The starting design was a nanobody (VHH) that sat with all three CDR loops against single-stranded DNA-binding protein from Fructobacillus fructosus. All structures and outcomes here were computed rather than measured, so each statement about binding is a prediction drawn from a modelled interface.

Target sequence, possibly one domain of the protein: MINRVVLTGRLTKDVEVRYTQSGVAVGSFNLAVQRPFKDANGERESDFINAVIWRKAAENFANFTGKGALVAIEGRLQTRN

Starting binder: QVQLQESGGGLEQAGDSLRLSCAASGLTLPIRNMGWFRQAPGKEREFVAYISGIDGSTYYTNSVKGRFTISRDNAKNTVYLQMNSLKPEDTAVYYCARILGAGDYRSTDTVSYWGQGTQVTVSS

Here is the predicted structure of the unmutated complex.
């Protein structure tokens, strides 16, 4: 039922856009999400989350953003093999 | 890694034509805004031409309108600047630029990647 993920983080590289055979845009990106705690060395580790964005939103996201951009995303958690 | 590599610069006479190329690697160009800037000796880098990755719209600085044409070849992942009717005041280092959609495309602040530049010299 409820499946929502909301993250703020920085792009580790430019969004990669590919197109399906039917012409649908698919954007792949990796988001560095800093943990709210410091570790034993006084450093904040990041979690690196792979994400996919579709259609016009993929093209717009790739057009507007670049490596290192601070972004907020909302989506659904999905597993893949 | 993203790289923008300009080529095609050289020494020309006033009235001649020249085509610059910008080959991209590590970044697909069709959906991204691209442009050309130039820097004459002793001056700041200035906007020349822009092409939108979204709708293909083009814009030019006033001094080059009607003489320069920006275009791209999606299959070659390459952007071009066709420069016709060259004038001595076109003498500069020309830089290819990837331009973020957020912000003013005429400002260097919106440029996320620069090429290394290619020299164009136009003698009178």
């Amino acid at each position: 039922m409820i499946n929502r993920v909301v993250l703020t983080g920085r792009l580790t590289k430019d969004v990669e856009v590919r197109y399906t055979q039917s012409g649908v845009a698919v954007g792949s990106f990796n988001l560095a999400v800093q943990r709210p705690f410091k570790d034993a060395n006084g450093e904040r580790e990041s979690d690196f989350i792979n994400a996919v964005i579709w259609r016009k939103a993929a093209e717009n996201f790739a057009n507007f953003t670049g490596k290192g951009a601070l972004v907020a995303i909302e989506g659904r958690l999905q597993t893949r093999n | 890694q993203v790289q923008l590599q300009e080529s095609g610069g050289g020494l020309e006479q006033a009235g001649d034509s020249l085509r610059l190329s910008c080959a991209a690697s590590g970044l697909t160009l069709p959906i991204r805004n691209m442009g050309w800037f130039r820097q004459a000796p002793g001056k700041e880098r200035e906007f020349v031409a822009y092409i939108s990755g979204i709708d293909g719209s083009t814009y030019y600085t006033n001094s080059v309108k009607g003489r320069f044409t920006i275009s791209r070849d999606n299959a070659k992942n390459t952007v071009y600047l066709q420069m016709n009717s060259l004038k001595p005041e076109d003498t500069a280092v020309y830089y290819c630029a990837r331009i973020l959609g957020a912000g003013d495309y005429r400002s260097t602040d919106t440029v996320s990647y620069w090429g290394q530049g290619t020299q164009v010299t136009v003698s009178s």

Numbering runs sequentially along each chain and follows no antibody scheme.

In the binder's CDR1, Leu27 lay against target Asp14, Ile31 rested on target Val17 and Glu59, and Arg32 hydrogen-bonded to the backbone of target Val15. The loops converged on Asn63, in a target helix, which hydrogen-bonded to binder Asn33 and the backbones of Ile31 and Gly101, and touched Ile54 of CDR2. In CDR3, Arg98 and Tyr113 engaged target Asp14, while Leu100 covered target Thr65. This design was the first reference, the running best on which substitutions were made.

## Design 1: position 112

Changing serine 112 to glutamine in CDR3 greatly reduced predicted binding. The serine had made no steady contact with the target, and the variant could not be placed with confidence, so the contacts did not explain the loss.

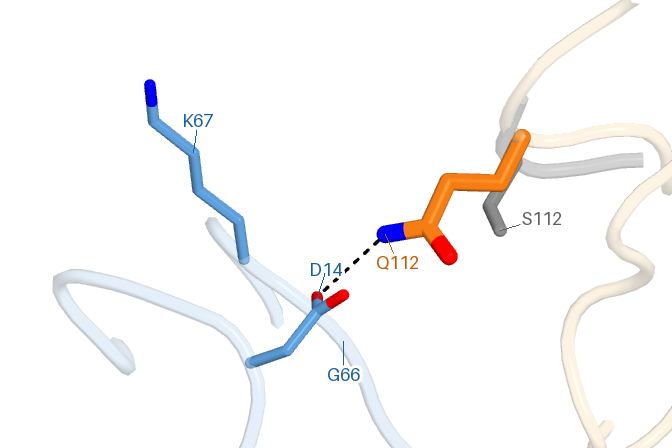
Serine 112 to glutamine, with the old side chain in gray, the new one in orange, and target Asp14, Gly66 and Lys67 in blue. In every panel, a dashed line is a polar contact in that particular model; the discussion ignores those that don't recur across predictions.

## Design 2: positions 31, 54, 98 and 113

This design combined isoleucine 31 to valine, isoleucine 54 to glutamate, arginine 98 to histidine and tyrosine 113 to glutamine. The modelled interface deteriorated sharply, leaving no reliable pose. Binder Arg98 had formed a salt bridge with target Asp14 and hydrogen bonds to the target backbone at Ala62 and Thr65. A shorter, mostly neutral histidine probably could not do both, although no single substitution could be blamed.

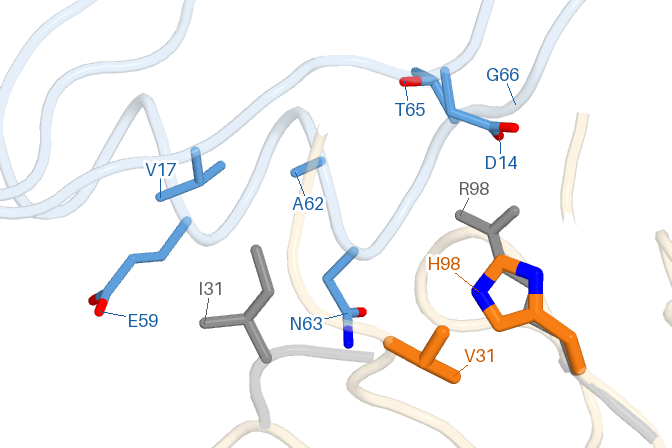
Isoleucine 31 to valine and arginine 98 to histidine, laid onto the reference pose near target Asp14, Val17, Glu59 and Asn63.

## Design 3: position 54

With isoleucine 54 to lysine alone, predicted affinity was much lower. The isoleucine had leaned on target Asn63, and the variant had no dependable placement. Trading that packing for a flexible, charged side chain may have been costly with the surrounding loops as they stood.

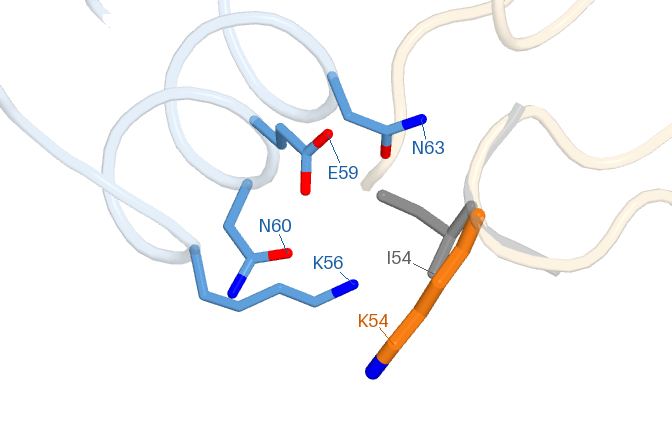
Isoleucine 54 to lysine, overlaid on the reference pose beside target Lys56, Glu59, Asn60 and Asn63.

## Design 4: positions 53, 99, 100 and 101

Glycine 53 to serine, isoleucine 99 to phenylalanine, leucine 100 to glutamine and glycine 101 to lysine together had a strongly negative predicted effect. Binder Gly53 and Ile99 had only grazed target Asn63, whereas Gly101 had bonded to it backbone to backbone. Added bulk around that residue could explain why no convincing pose emerged, as could disturbed packing on target Thr65.

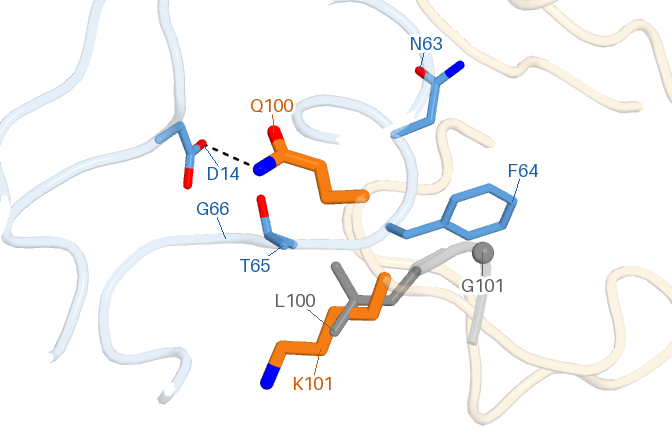
Leucine 100 to glutamine and glycine 101 to lysine, with target Asp14 and Asn63 through Gly66.

## Design 5: position 101

Predicted binding was greatly reduced by glycine 101 to leucine, and the pose became uncertain. The glycine's hydrogen bond with target Asn63 required the two main chains to approach closely, and a leucine side chain plausibly got in the way.

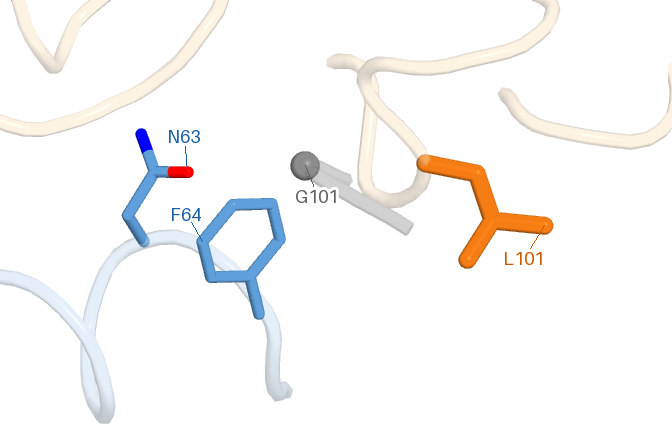
Glycine 101 to leucine beside target Asn63 and Phe64.

## Design 6: position 100

The substitution of leucine 100 to glycine gave much lower predicted affinity, with no trustworthy pose. Glycine removed the side chain that had covered target Thr65, whose methyl group offers a small nonpolar surface. It may also have loosened CDR3.

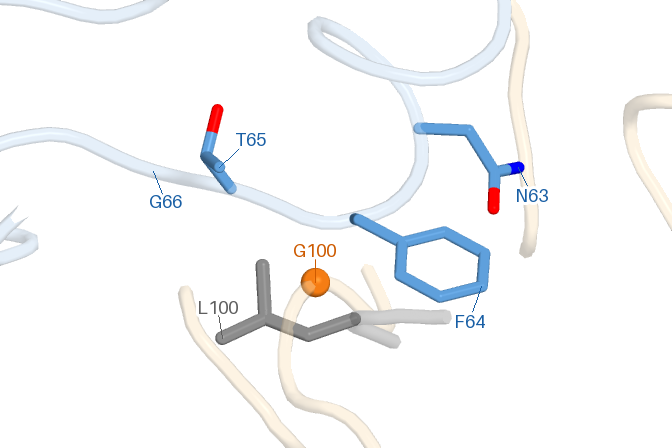
Leucine 100 to glycine, laid onto the reference pose with target Asn63 through Gly66.

## Design 7: position 101

On changing glycine 101 to threonine, the modelled interface deteriorated severely. No pose was secure enough to show whether the backbone bond to target Asn63 survived. Since a smaller, polar residue had failed as leucine had, the position appeared to need glycine's compactness or backbone freedom.

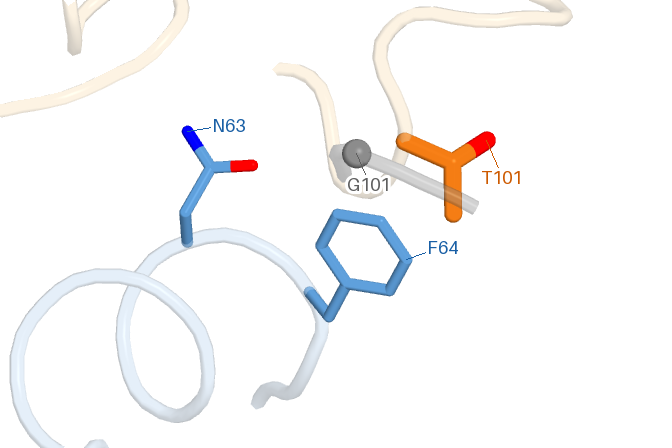
Glycine 101 to threonine, overlaid on the reference pose next to target Asn63 and Phe64.

## Design 8: position 113

The predicted effect of tyrosine 113 to glutamate was strongly negative. The tyrosine had both packed against target Asp14 and hydrogen-bonded to it. The variant's placement was unresolved, but replacing a hydrogen-bond donor with a negative charge beside an aspartate was likely unfavorable.

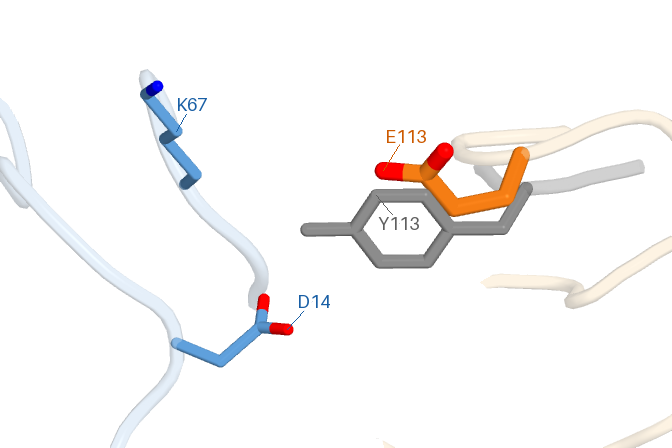
Tyrosine 113 to glutamate with target Asp14 and Lys67.

## Design 9: position 100

Changing leucine 100 to isoleucine greatly reduced predicted binding and left no reliable pose. Isoleucine matches leucine in size but branches closer to the backbone. The fit against target Thr65 therefore seemed to depend on shape as well as hydrophobicity.

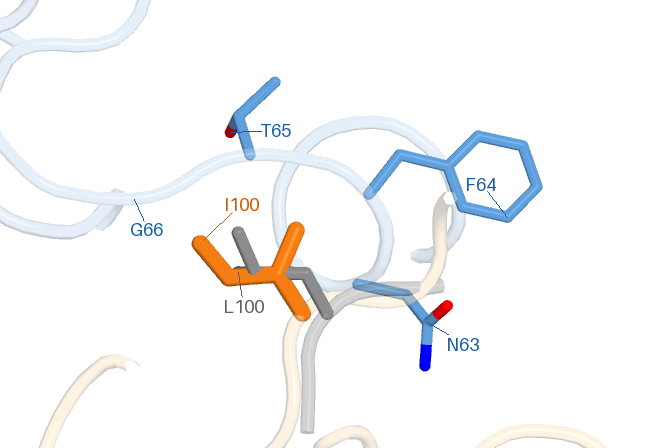
Leucine 100 to isoleucine with target Asn63 through Gly66.

## Design 10: positions 32, 33, 98 and 102

Arginine 32 to histidine, asparagine 33 to arginine, arginine 98 to tyrosine and alanine 102 to leucine came together, and predicted affinity was far lower. Both original arginines had bonded to the target backbone, Asn33 had bonded to target Asn63, and Ala102 had brushed target Phe64. Disrupting that polar network was a plausible cause, but the pose was uncertain and the effects inseparable.

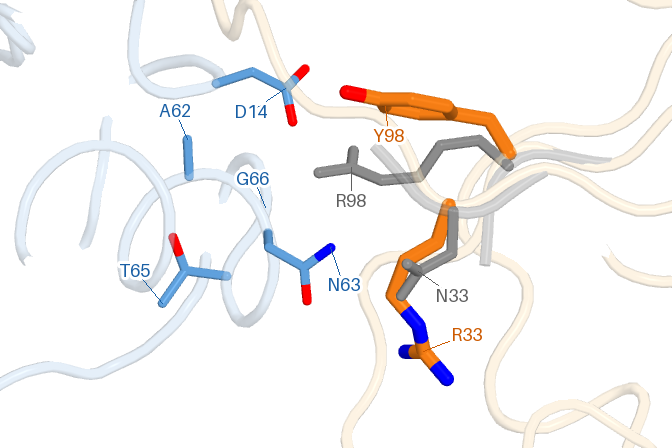
Arginine 98 to tyrosine and asparagine 33 to arginine, laid onto the reference pose near target Asp14, Ala62, Asn63 and Thr65.

## Design 11: position 113

With tyrosine 113 to phenylalanine, the modelled interface deteriorated markedly, and the binder could not be positioned with confidence. Only a hydroxyl had been removed. This suggested that the hydrogen bond to target Asp14 mattered and that the ring alone was insufficient.

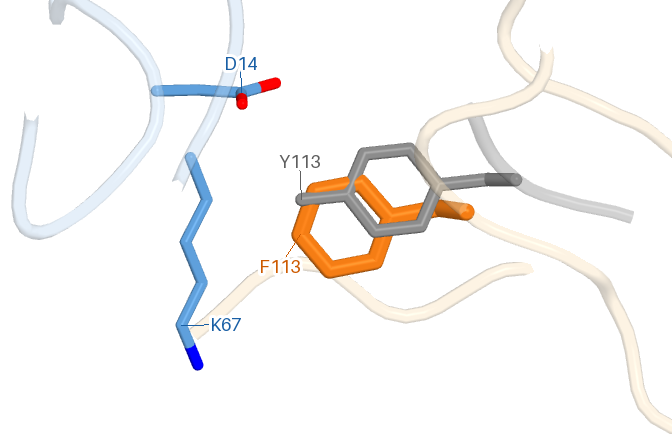
Tyrosine 113 to phenylalanine with target Asp14 and Lys67.

## Design 12: positions 32, 53, 100 and 102

Combining arginine 32 to asparagine, glycine 53 to asparagine, leucine 100 to tryptophan and alanine 102 to asparagine had a large negative predicted effect. No dependable pose remained. Binder Asn32 may have been too short to reach the backbone of target Val15, or Trp100 too bulky for target Thr65, but neither was tested alone.

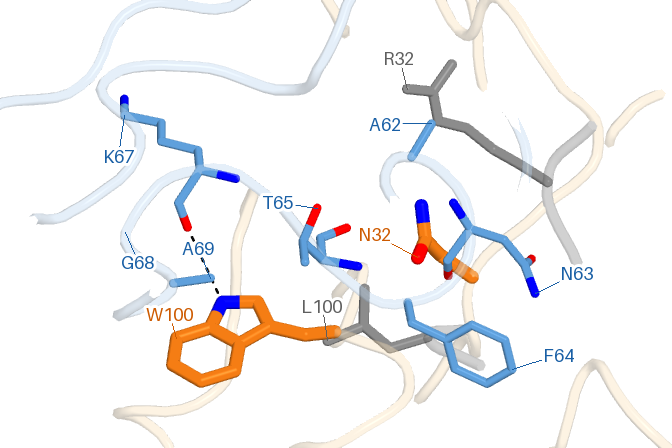
Leucine 100 to tryptophan and arginine 32 to asparagine, with target residues including Ala62 through Thr65 and Lys67.

## Design 13: positions 31, 33, 54 and 102

Isoleucine 31 to phenylalanine, asparagine 33 to serine, isoleucine 54 to lysine and alanine 102 to serine came together, and predicted binding was improved. This design became the reference, carrying all four forward.

Binder Phe31 kept the packing on target Val17 and Glu59 and extended it to Ala62, as a broad ring might be expected to do. Position 31 lost its backbone hydrogen bond to target Asn63, but binder Ser33 now held that residue through both backbone and side chain. Where Ala102 had merely brushed target Phe64, Ser102 packed against it and hydrogen-bonded to its backbone.

The unchanged arginines adjusted too. Binder Arg32 gained packing on target Ala62 and a bond to its backbone, while Arg98 lost its salt bridge with target Asp14 and gained a bond to the backbone of target Asn63.

Binder Lys54 only skimmed target Lys56, Asn60 and Asn63. It had been harmful alone in design 3, so its companions may have compensated for it or changed its setting. The credit belonged to the group.

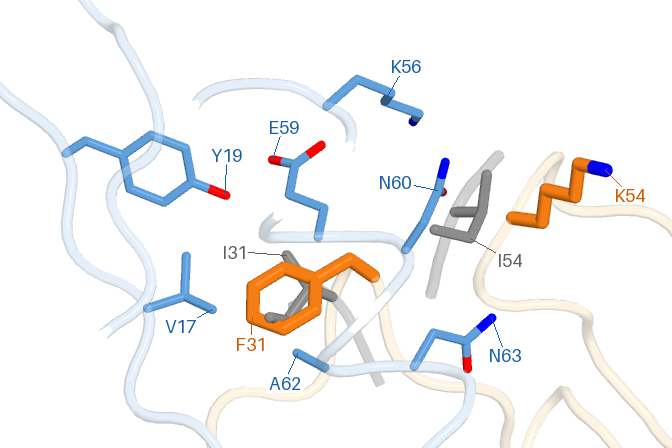
Isoleucine 31 to phenylalanine and isoleucine 54 to lysine, with target residues including Val17, Lys56, Glu59, Ala62 and Asn63.

## Design 14: position 53

Predicted affinity was much lower after changing glycine 53 to glutamine in the new reference. The glycine had made only glancing contact with target Asn63, and the variant had no clear pose. Lost contact explained little, though CDR2 may have lacked room for a side chain here.

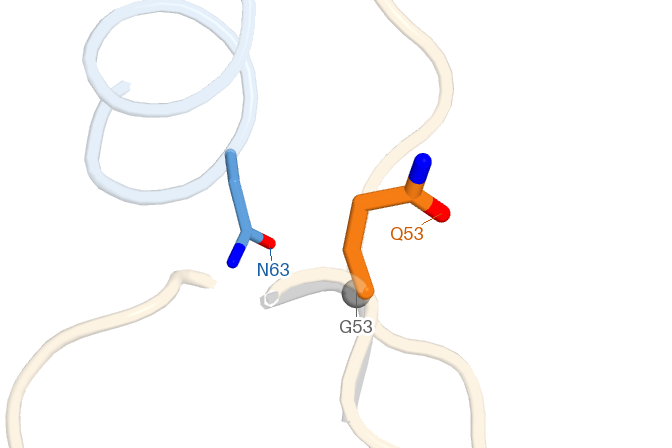
Glycine 53 to glutamine, overlaid on the reference pose beside target Asn63.

## Design 15: position 98

The substitution of arginine 98 to lysine sharply reduced predicted binding and left the placement in doubt. The arginine had hydrogen-bonded to the target backbone at Ala62, Asn63 and Thr65, and to the Asn63 side chain. Lysine kept the charge, so the likely requirement was arginine's flat guanidinium group, which can bridge several separated acceptors.

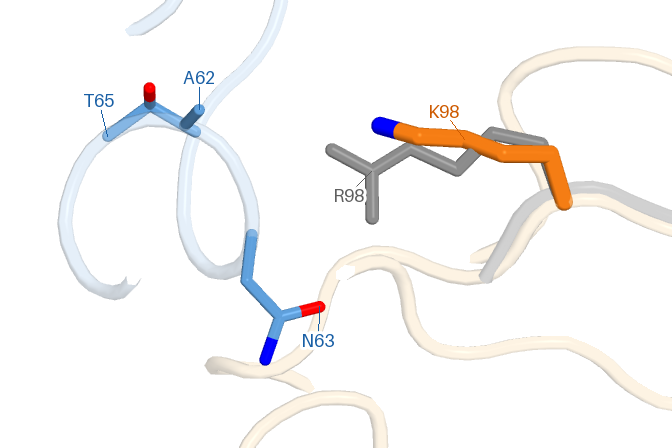
Arginine 98 to lysine with target Ala62, Asn63 and Thr65.

## Design 16: position 112

Serine 112 to glutamine, made this time on design 13, had a positive predicted effect and was kept in the new reference. The serine had lacked a steady partner, whereas the longer glutamine reached target Asp14 with a hydrogen bond.

The same substitution had been very damaging in design 1, so its value depended on the background. One possibility was that Asp14 had become more available once binder Arg98 no longer paired with it.

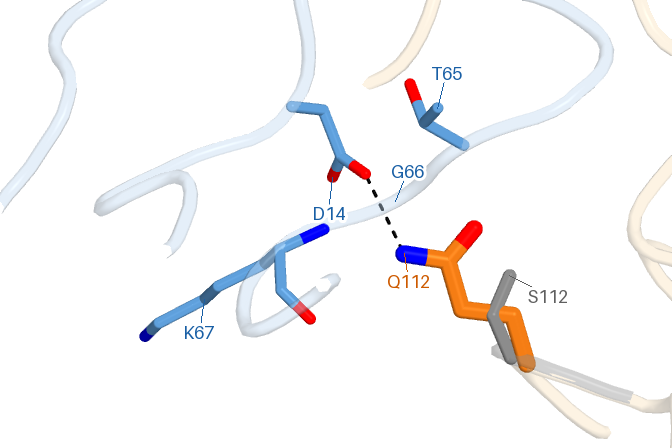
Serine 112 to glutamine with target Asp14, Thr65, Gly66 and Lys67.

## Design 17: position 100

With leucine 100 to asparagine, the modelled interface deteriorated, and design 16 remained the reference. The asparagine exchanged packing on target Thr65 for a hydrogen bond to the backbone of target Phe64. Meanwhile, binder Ser102 lost its own bond to that backbone, and Gln112 lost its bond to target Asp14. The new polar group may have competed with its neighbor for the same partner.

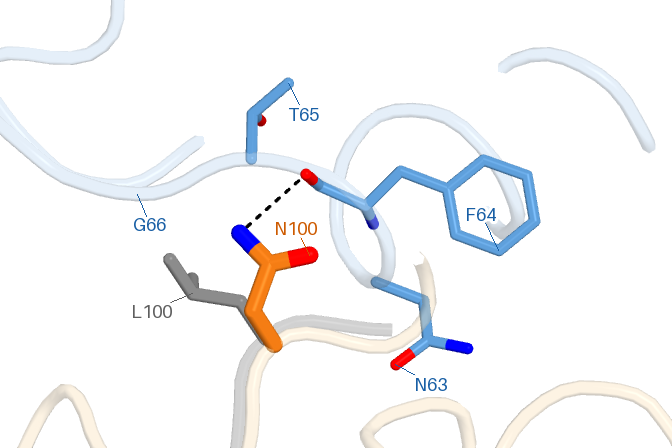
Leucine 100 to asparagine with target Asn63 through Gly66.

## Design 18: position 30

Changing proline 30 to serine in CDR1 gave higher predicted affinity, and this design became the reference. Neither residue touched the target steadily, so direct contacts did not explain the gain. Releasing proline's backbone constraint may have helped the adjacent binder Phe31 and Arg32 settle.

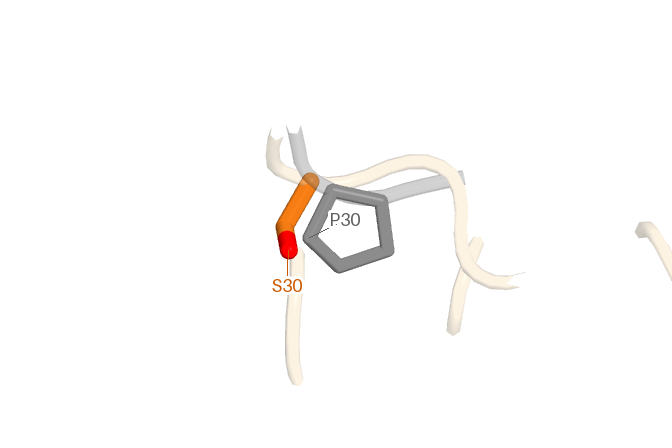
Proline 30 to serine, with no target residue close enough to be drawn.

## What the predictions favored

Design 18 was the best overall, with predicted binding greatly improved over the start. It carried proline 30 to serine, isoleucine 31 to phenylalanine, asparagine 33 to serine, isoleucine 54 to lysine, alanine 102 to serine and serine 112 to glutamine. Its interface was modelled with confidence and included a hydrogen bond from the backbone of binder Lys54 to target Lys56.

Final binder: QVQLQESGGGLEQAGDSLRLSCAASGLTLSFRSMGWFRQAPGKEREFVAYISGKDGSTYYTNSVKGRFTISRDNAKNTVYLQMNSLKPEDTAVYYCARILGSGDYRSTDTVQYWGQGTQVTVSS

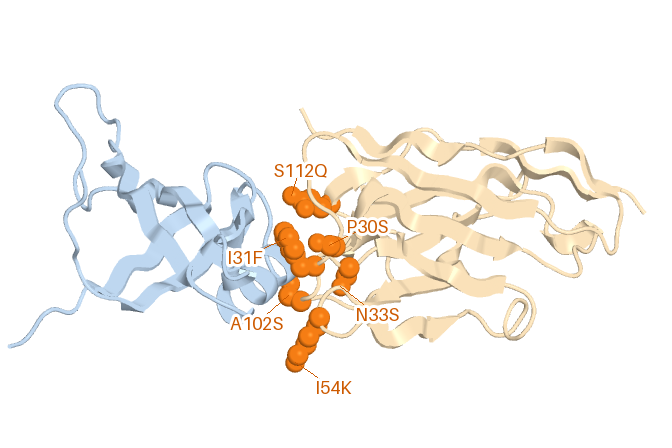
The whole final complex, with the target in pale blue, the binder in pale orange and the side chains that differ from the start as orange spheres.

The predictions favored a binder that surrounded target Asn63 and hydrogen-bonded to the target backbone from Ala62 to Thr65. That meant arginines at binder positions 32 and 98 for reach, small hydroxyl-bearing residues at 33 and 102, and glycine at 101 for close approach. Packing came from an aromatic ring at 31, over target Val17, Glu59 and Ala62, and from leucine at 100 on target Thr65. Target Asp14 was best served by hydrogen-bond donors, binder Tyr113 and Gln112, with Leu27 alongside. The choices at 31, 33, 54 and 102 were supported only as a set, and Gln112 helped only once that set was present.

The predictions disfavored adding side chains at binder positions 53 and 101, replacing Leu100 with a smaller, polar or differently branched residue, and placing an acid at 113. Even conservative substitutions were costly when they removed the guanidinium of Arg98 or the hydroxyl of Tyr113.